# Nanobody substitutions against a DUF5615 domain-containing protein

The target is a DUF5615 domain-containing protein: MSLAIYMDEHIHSAITVGLRLRDIDVLTVQEDGRAGTPDTILLDRAMELGRVMFSQDQDFLIEAKRRQAEGINFFGVIFARQSRVSIGDCIRDLEIIAKLGEQEEFANRVQYLPL

The starting nanobody is: ELQLVESGGGLVQAGGSLTVSCAASGFTFSGYPMGWSRQAPGKERELVAAIFPSGLTLFADTVKGRFTISRDNAKNTLYLQMNSLKPEDTAMYYCAKVSSRRSSRFDYWGQGTQVTVSG

Backbone model:
């Protein structure tokens, strides 16, 4: 059973398409009807959906670190700096995470790409 | 009016090759991600290949290394070159278009062209 992913609003659609071509369960913030929603609400939504958040937005790192410091649960964040991680590298590494990772490995953590 | 017209399908022996094409009109072809979906009898439609305006191509694992996707923006034509064909590649093949340039869902398709792989 693969790990399900919640894709931040600004992620290039090629990443989402590439993951879906590999049978990975992904849902975008836009498809979920949550475009324009604050990061704090989106992390709660990802947890509600049972999905690990994927983002290139540093605001998610700030919120994740705040939650870690305050003991607030979240389902996990996978972060890739857009200027340093290509579309292809994102697809490659997210496939590895989705197919081989366990939710417990990502709970309340930030995983940086590339792996 | 948006139109996607697939052609080039036919009967081919296992191990053979076939190219299908799609004539597109009614939108700025070069600005949109395009793809190929297929639907075998009794199965759901599945995307198998995509090409982006940047030239990036992406493939389903089941066809990777055997299929090539390309586009000719001057002719508004999308192509799928299929090599090393297998009986399980038998399906109706649809030219697929995203609803908007930033969408990851291929929601529009044409009438399809049948590809049948025997043997």
């Amino acid at each position: 059973m693969s790990l399900a992913i919640y894709m931040d609003e600004h992620i290039h659609s090629a990443i989402t398409v590439g993951l879906r071509l590999r049978d990975i369960d992904v849902l975008t913030v836009q498809e979920d009807g949550r475009a324009g929603t604050p990061d704090t609400i989106l992390l709660d939504r990802a947890m509600e959906l049972g999905r690990v958040m994927f983002s290139q937005d540093q605001d998610f790192l700030i919120e994740a670190k705040r939650r870690q410091a305050e003991g607030i649960n979240f389902f996990g964040v996978i972060f890739a700096r857009q200027s340093r991680v290509s579309i292809g590298d994102c697809i490659r590494d997210l496939e590895i995470i989705a197919k081989l990772g366990e939710q417990e490995e990502f709970a309340n953590r930030v995983q940086y790409l590339p792996l | 009016e948006l139109q996607l017209v697939e052609s080039g399908g036919g009967l081919v022996q296992a191990g053979g090759s076939l190219t299908v094409s799609c004539a597109a009109s009614g939108f700025t072809f070069s600005g949109y991600p395009m793809g190929w979906s297929r639907q075998a009898p009794g199965k759901e439609r599945e995307l198998v290949a995509a090409i982006f305006p940047s030239g990036l191509t992406l493939f389903a694992d089941t066809v990777k290394g055997r299929f090539t996707i390309s586009r000719d923006n001057a002719k508004n034509t999308l192509y799928l070159q299929m090599n090393s064909l297998k009986p399980e590649d038998t399906a109706m093949y649809y030219c697929a278009k995203v609803s908007s340039r930033r969408s990851s869902r291929f929601d529009y398709w044409g009438q399809g062209t049948q590809v049948t792989v025997s043997g």

All structures and binding outcomes here are computed, and only experiments could confirm them.

## L58D

What happens when aspartate replaces L58 in the binder's CDR2 loop, numbering sequentially along each chain?

The variant is a far better predicted binder. Leucine lies against target A14 and V17, whereas aspartate meets target L21 and forms a salt bridge with R22. Binder L56 also gains contact with target I87, while binder F52 loses target H12. The new charge pair probably drives the gain. This variant becomes the template, the best design so far, on which further substitutions are made.

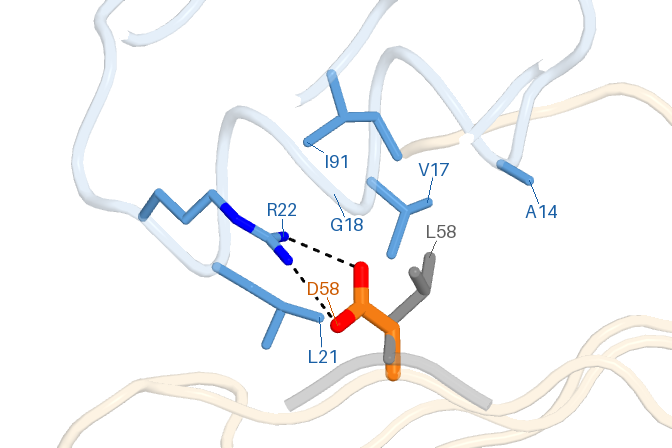
L58D is shown with the old side chain gray, the new one orange, and target residues including A14, V17, L21 and R22 blue. Dashes in these pictures mark polar contacts in a single prediction; a bond that most other predictions lack is treated as absent in the text.

## D58S and R102K

How does the template respond to D58S together with R102K in CDR3?

It ranks far lower, and the model cannot place it reliably. Serine has no charge to pair with target R22, while lysine keeps the charge of an arginine that only grazes target H10 and S13. The missing salt bridge is the likelier cause, though neither substitution is isolated.

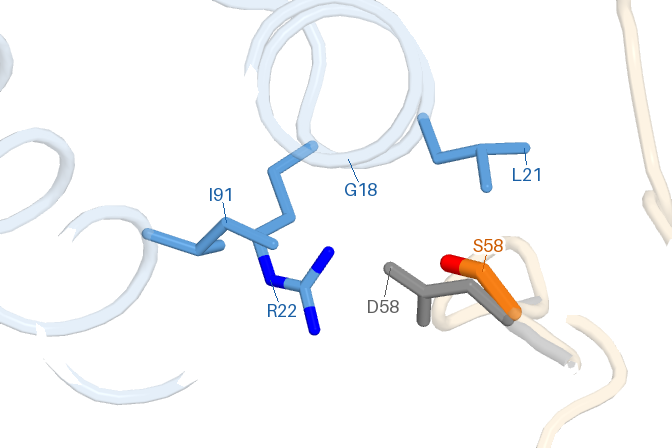
D58S is overlaid on the template's pose near target L21 and R22.

## R105L

What does leucine do in place of R105 in CDR3?

The nanobody becomes much less likely to bind, by the model. Arginine forms a salt bridge with target E31, close to the positive target R20. No dependable pose emerges with leucine, suggesting that a nonpolar side chain suits this charged patch poorly.

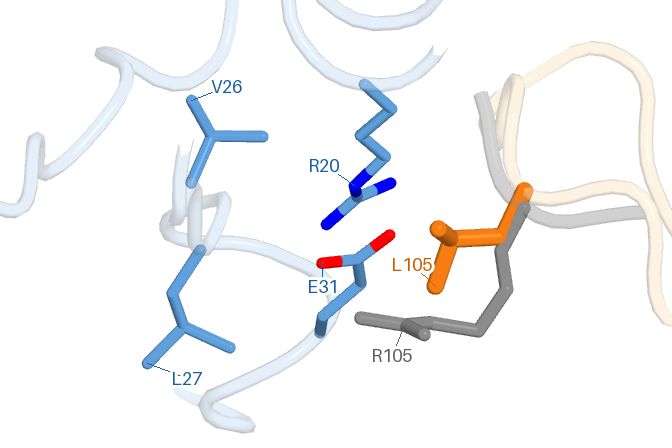
R105L is laid onto the template's pose beside target R20 and E31.

## F59L and R105Y

Where does a variant with F59L in CDR2 and R105Y in CDR3 rank?

It ranks far below the template, with its placement uncertain. Binder F59 only brushes target L21, so it has little contact to lose. Tyrosine at 105 puts a bulky, neutral ring where arginine pairs with target E31. That could explain the drop, but F59L may contribute.

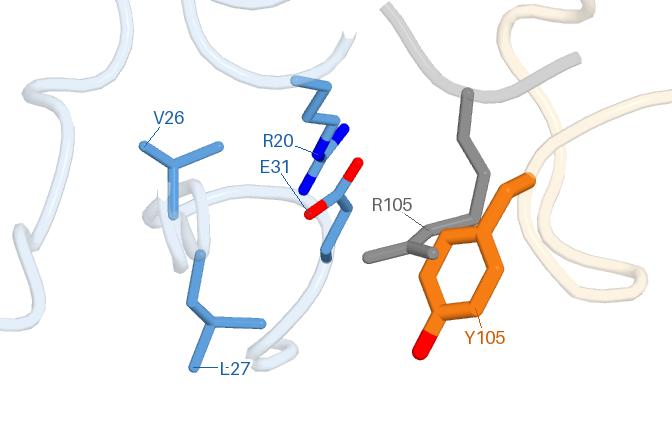
R105Y is superimposed on the template's pose near target R20 and E31.

## S104N

What follows from S104N, which exchanges one polar CDR3 residue for another?

The result is a much poorer predicted binder. Serine sits against target S13 and T16 and hydrogen-bonds to R20. Asparagine keeps these contacts and adds a backbone hydrogen bond with target R20, so the contacts do not explain the loss. The larger side chain may simply fit less comfortably.

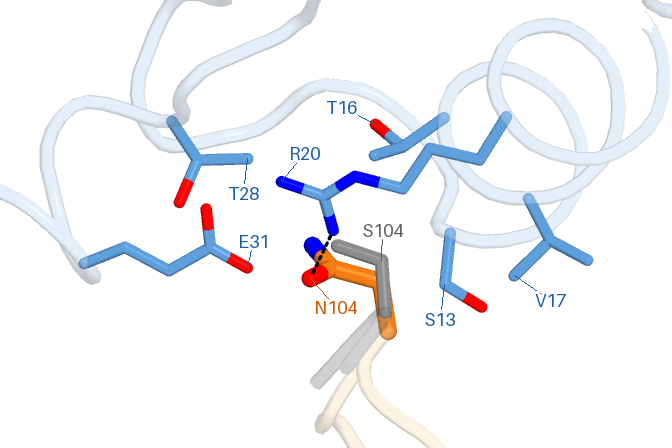
S104N appears among target S13, T16, R20 and E31.

## D58L and R102Y

How does the nanobody fare when D58L restores the starting leucine and R102Y adds a ring to CDR3?

It ranks far lower. Leucine returns to target A14 and V17, and binder F52 regains target H12, but the salt bridge to target R22 is gone. Tyrosine at 102 only skims target S13. Since this reverses the favorable L58D, position 58 probably accounts for much of the decline.

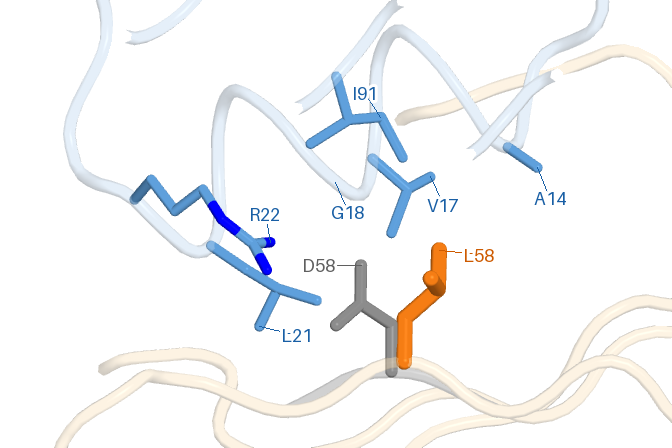
D58L is shown with target A14, V17, L21 and R22.

## F52L

What is the effect of F52L, which keeps this CDR2 position hydrophobic?

By the model, binding becomes much less likely. Phenylalanine covers S13, A14 and V17 on a target helix, and the leucine variant finds no convincing pose. A broad, flat ring probably fits that surface in a way a smaller, branched chain cannot.

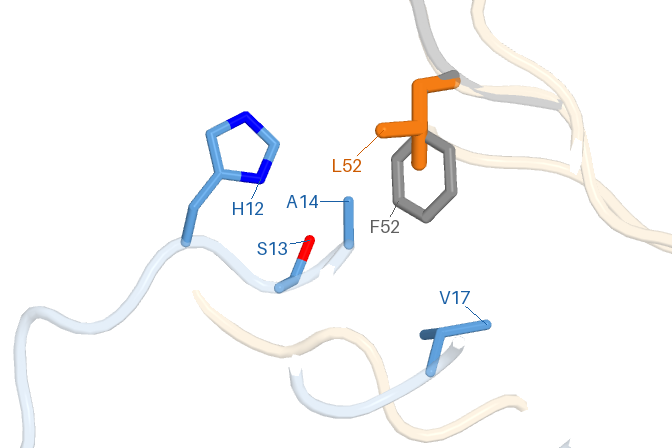
F52L is overlaid on the template's pose by target S13, A14 and V17.

## L56F and D58G

What comes of enlarging one CDR2 residue with L56F and shrinking another with D58G?

This is a far poorer predicted binder, with no reliable placement. In the template, L56 rests on target I87, and D58 engages target L21 and R22. Glycine cannot make the salt bridge and may loosen the backbone, while phenylalanine may crowd target I87. Either could be responsible.

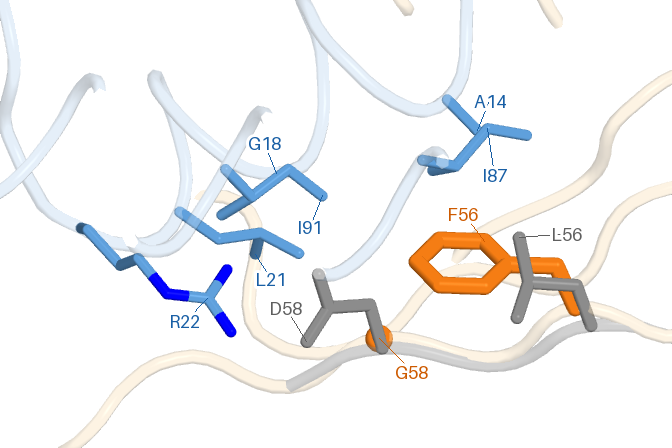
L56F and D58G are laid onto the template's pose near target L21, R22 and I87.

## R102N and R105L

How does replacing two CDR3 arginines, through R102N and R105L, affect the ranking?

The variant falls far below the template, and its pose is unresolved. It gives up both the arginine that grazes target H10 and S13 and the one paired with target E31. R105L causes a large drop alone, and asparagine at 102 does not rescue it.

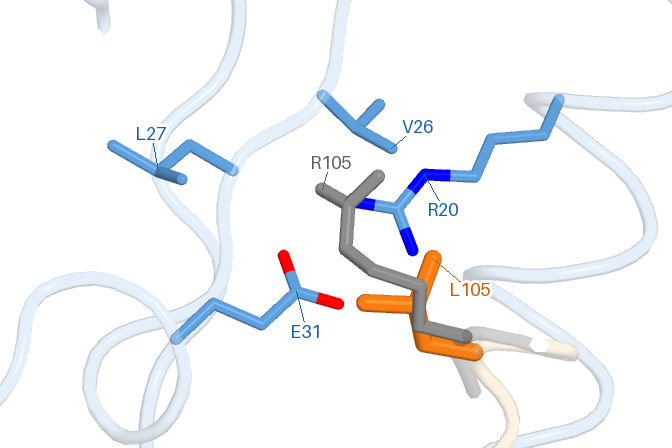
R105L is placed on the template's pose alongside target R20, V26, L27 and E31.

## R102L and R105K

What if the same arginines instead receive R102L and R105K?

The variant is much less likely to bind, by the model. It adopts a different pose, in which binder L102 meets target E104, replacing arginine's light touch on target H10 and S13. Binder K105 has no persistent contact, so the bridge to target E31 disappears. Keeping a positive charge at 105 evidently does not guarantee the original arrangement.

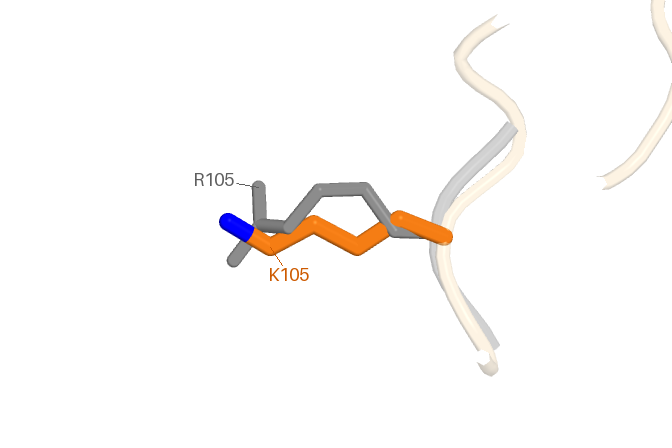
R105K is shown with the template laid onto the new pose and no target residue near enough to draw.

## F52I and S103Q

How does F52I in CDR2 perform alongside S103Q in CDR3?

The pair ranks far lower and yields no trustworthy pose. Isoleucine removes the ring from target S13, A14 and V17, while glutamine lengthens a residue that scarcely reaches target S13. The F52L result points to the lost ring, although S103Q is not tested alone.

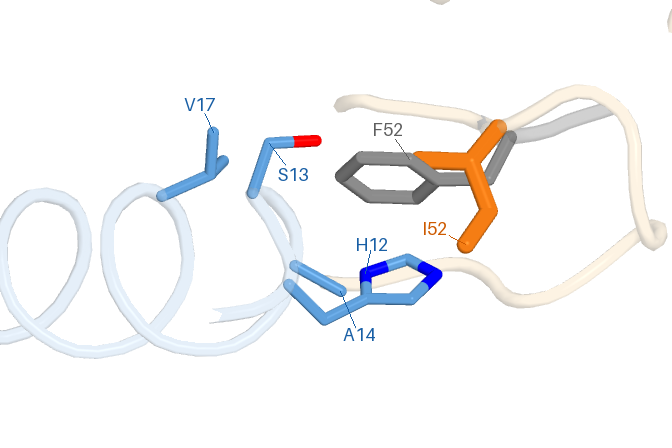
F52I is superimposed on the template's pose near target S13, A14 and V17.

## R102Y and S103T

What do the adjacent CDR3 substitutions R102Y and S103T do?

They give a much poorer predicted binder. Both original residues touch the target only lightly. Now the pose shifts, with binder Y102 brushing target Q30 and binder T103 hydrogen-bonding to target E31. Meanwhile, binder S104 loses its contact with target S13 and its hydrogen bond to R20. The new bond apparently cannot make up for disturbing this neighbor.

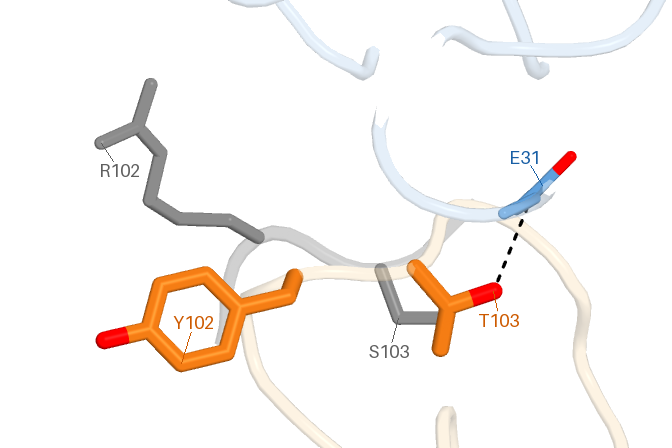
R102Y and S103T appear near target E31, with the template laid onto the new pose.

## F106L

Where does F106L in CDR3 leave the nanobody?

It ranks far lower. Phenylalanine lies against target V17, which binder F52 also contacts, and with leucine the model is unsure how the proteins meet. As at position 52, hydrophobic character alone seems insufficient without the ring's size and shape.

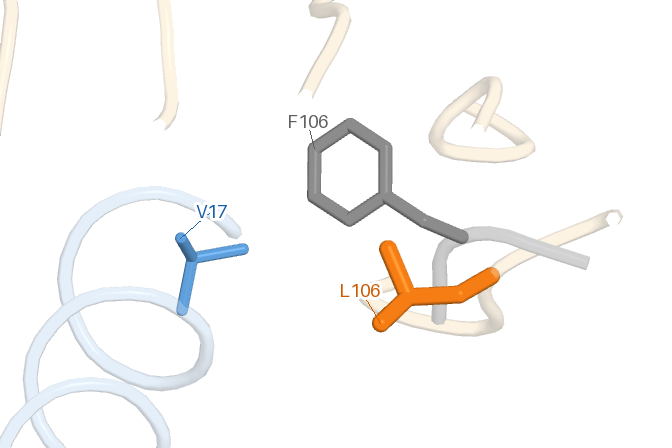
F106L is shown beside target V17.

## R105P

What happens when proline takes the place of binder R105?

Binding is much less likely, by the model, and no clear pose emerges. Proline offers no charged group to the patch around target R20 and E31. It also restricts the backbone, which might displace binder S104 and F106 on either side.

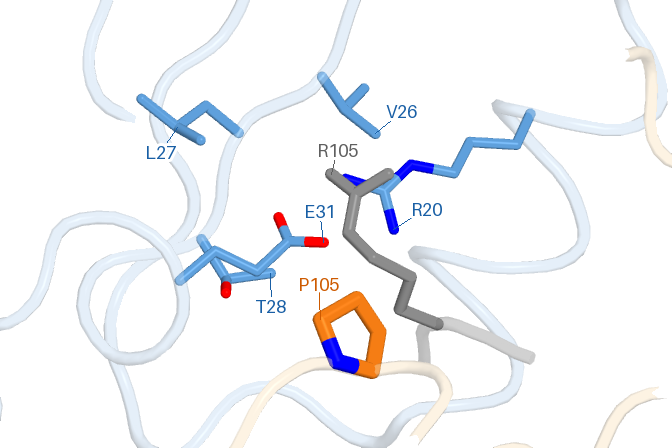
R105P appears with target R20, T28 and E31.

## R105K

How does R105K fare on its own?

It ranks about level with the template, which stays unchanged. Lysine only grazes target R20 and E31, without arginine's salt bridge, so that bridge appears dispensable. The result also suggests that the earlier drop with R102L and R105K comes from R102L or from the combination.

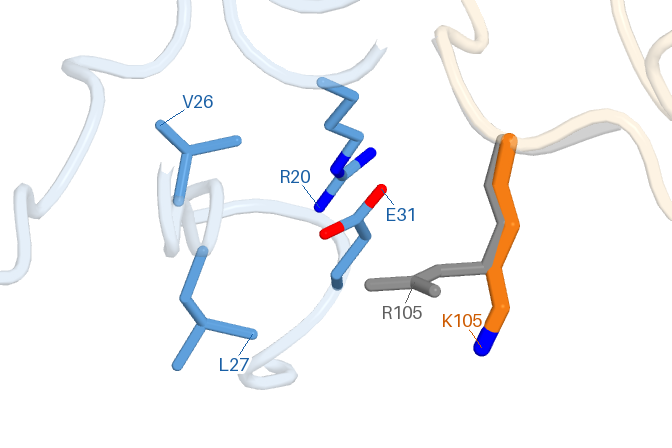
R105K is shown near target R20 and E31.

## F59Y

What does adding a hydroxyl through F59Y do in CDR2?

The variant is about as good a predicted binder as the template and is not carried forward. Either ring makes only glancing contact with target L21, consistent with a peripheral position where the hydroxyl finds no target partner.

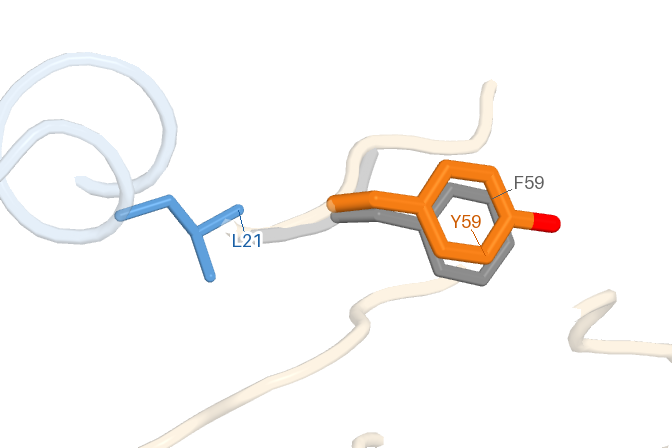
F59Y is drawn next to target L21.

## P53D and R105E

What results from introducing two acidic residues, with P53D in CDR2 and R105E in CDR3?

The variant is a better predicted binder, and both substitutions enter the template. Neither proline nor aspartate at 53 makes a lasting target contact. Glutamate at 105 still lies against target E31, but the salt bridge gives way to a like-charge pairing, while arginine's repulsion with target R20 disappears.

The contacts do not readily explain the gain. Relief near target R20 may help, or losing proline may let CDR2 settle differently, but neither substitution can be credited alone.

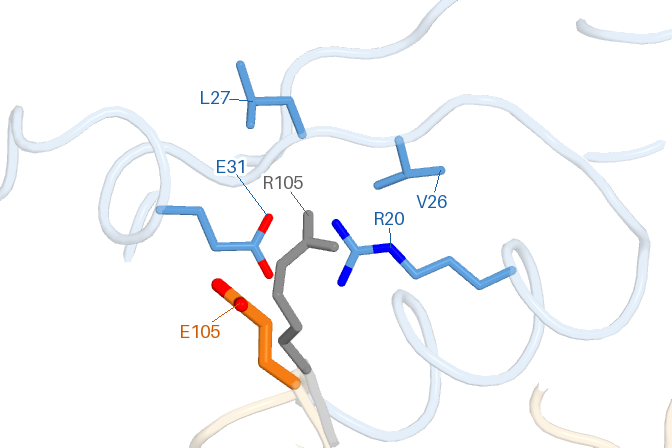
R105E is shown with target R20, V26, L27 and E31.

## P53D, L58D and R105E together

The best design overall carries these three substitutions and ranks far higher than the start: ELQLVESGGGLVQAGGSLTVSCAASGFTFSGYPMGWSRQAPGKERELVAAIFDSGLTDFADTVKGRFTISRDNAKNTLYLQMNSLKPEDTAMYYCAKVSSRRSSEFDYWGQGTQVTVSG

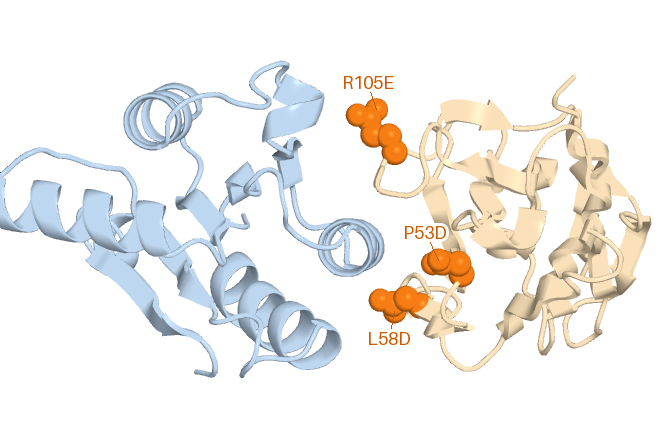
The final complex shows the target in pale blue and the binder in pale orange, with P53D, L58D and R105E as orange spheres.

The predictions favor a binder with aspartate at 58 to pair with target R22, and phenylalanines at 52 and 106 to cover the helix around target V17. Binder L47 in the framework and L56 in CDR2 add hydrophobic contacts with target L21 and I87, respectively. At binder position 104, they favor a small serine, which in the final design hydrogen-bonds to target R20 and E31. Position 105 appears to suit a long, charged side chain: arginine, lysine or, at least alongside P53D, glutamate.

The predictions disfavor aliphatic replacements for the binder's rings at 52 and 106, asparagine at 104, and leucine or proline at 105. Every variant that removes D58 or changes R102 or S103 also ranks far lower, so these binder positions deserve caution, although each such variant carries a second substitution.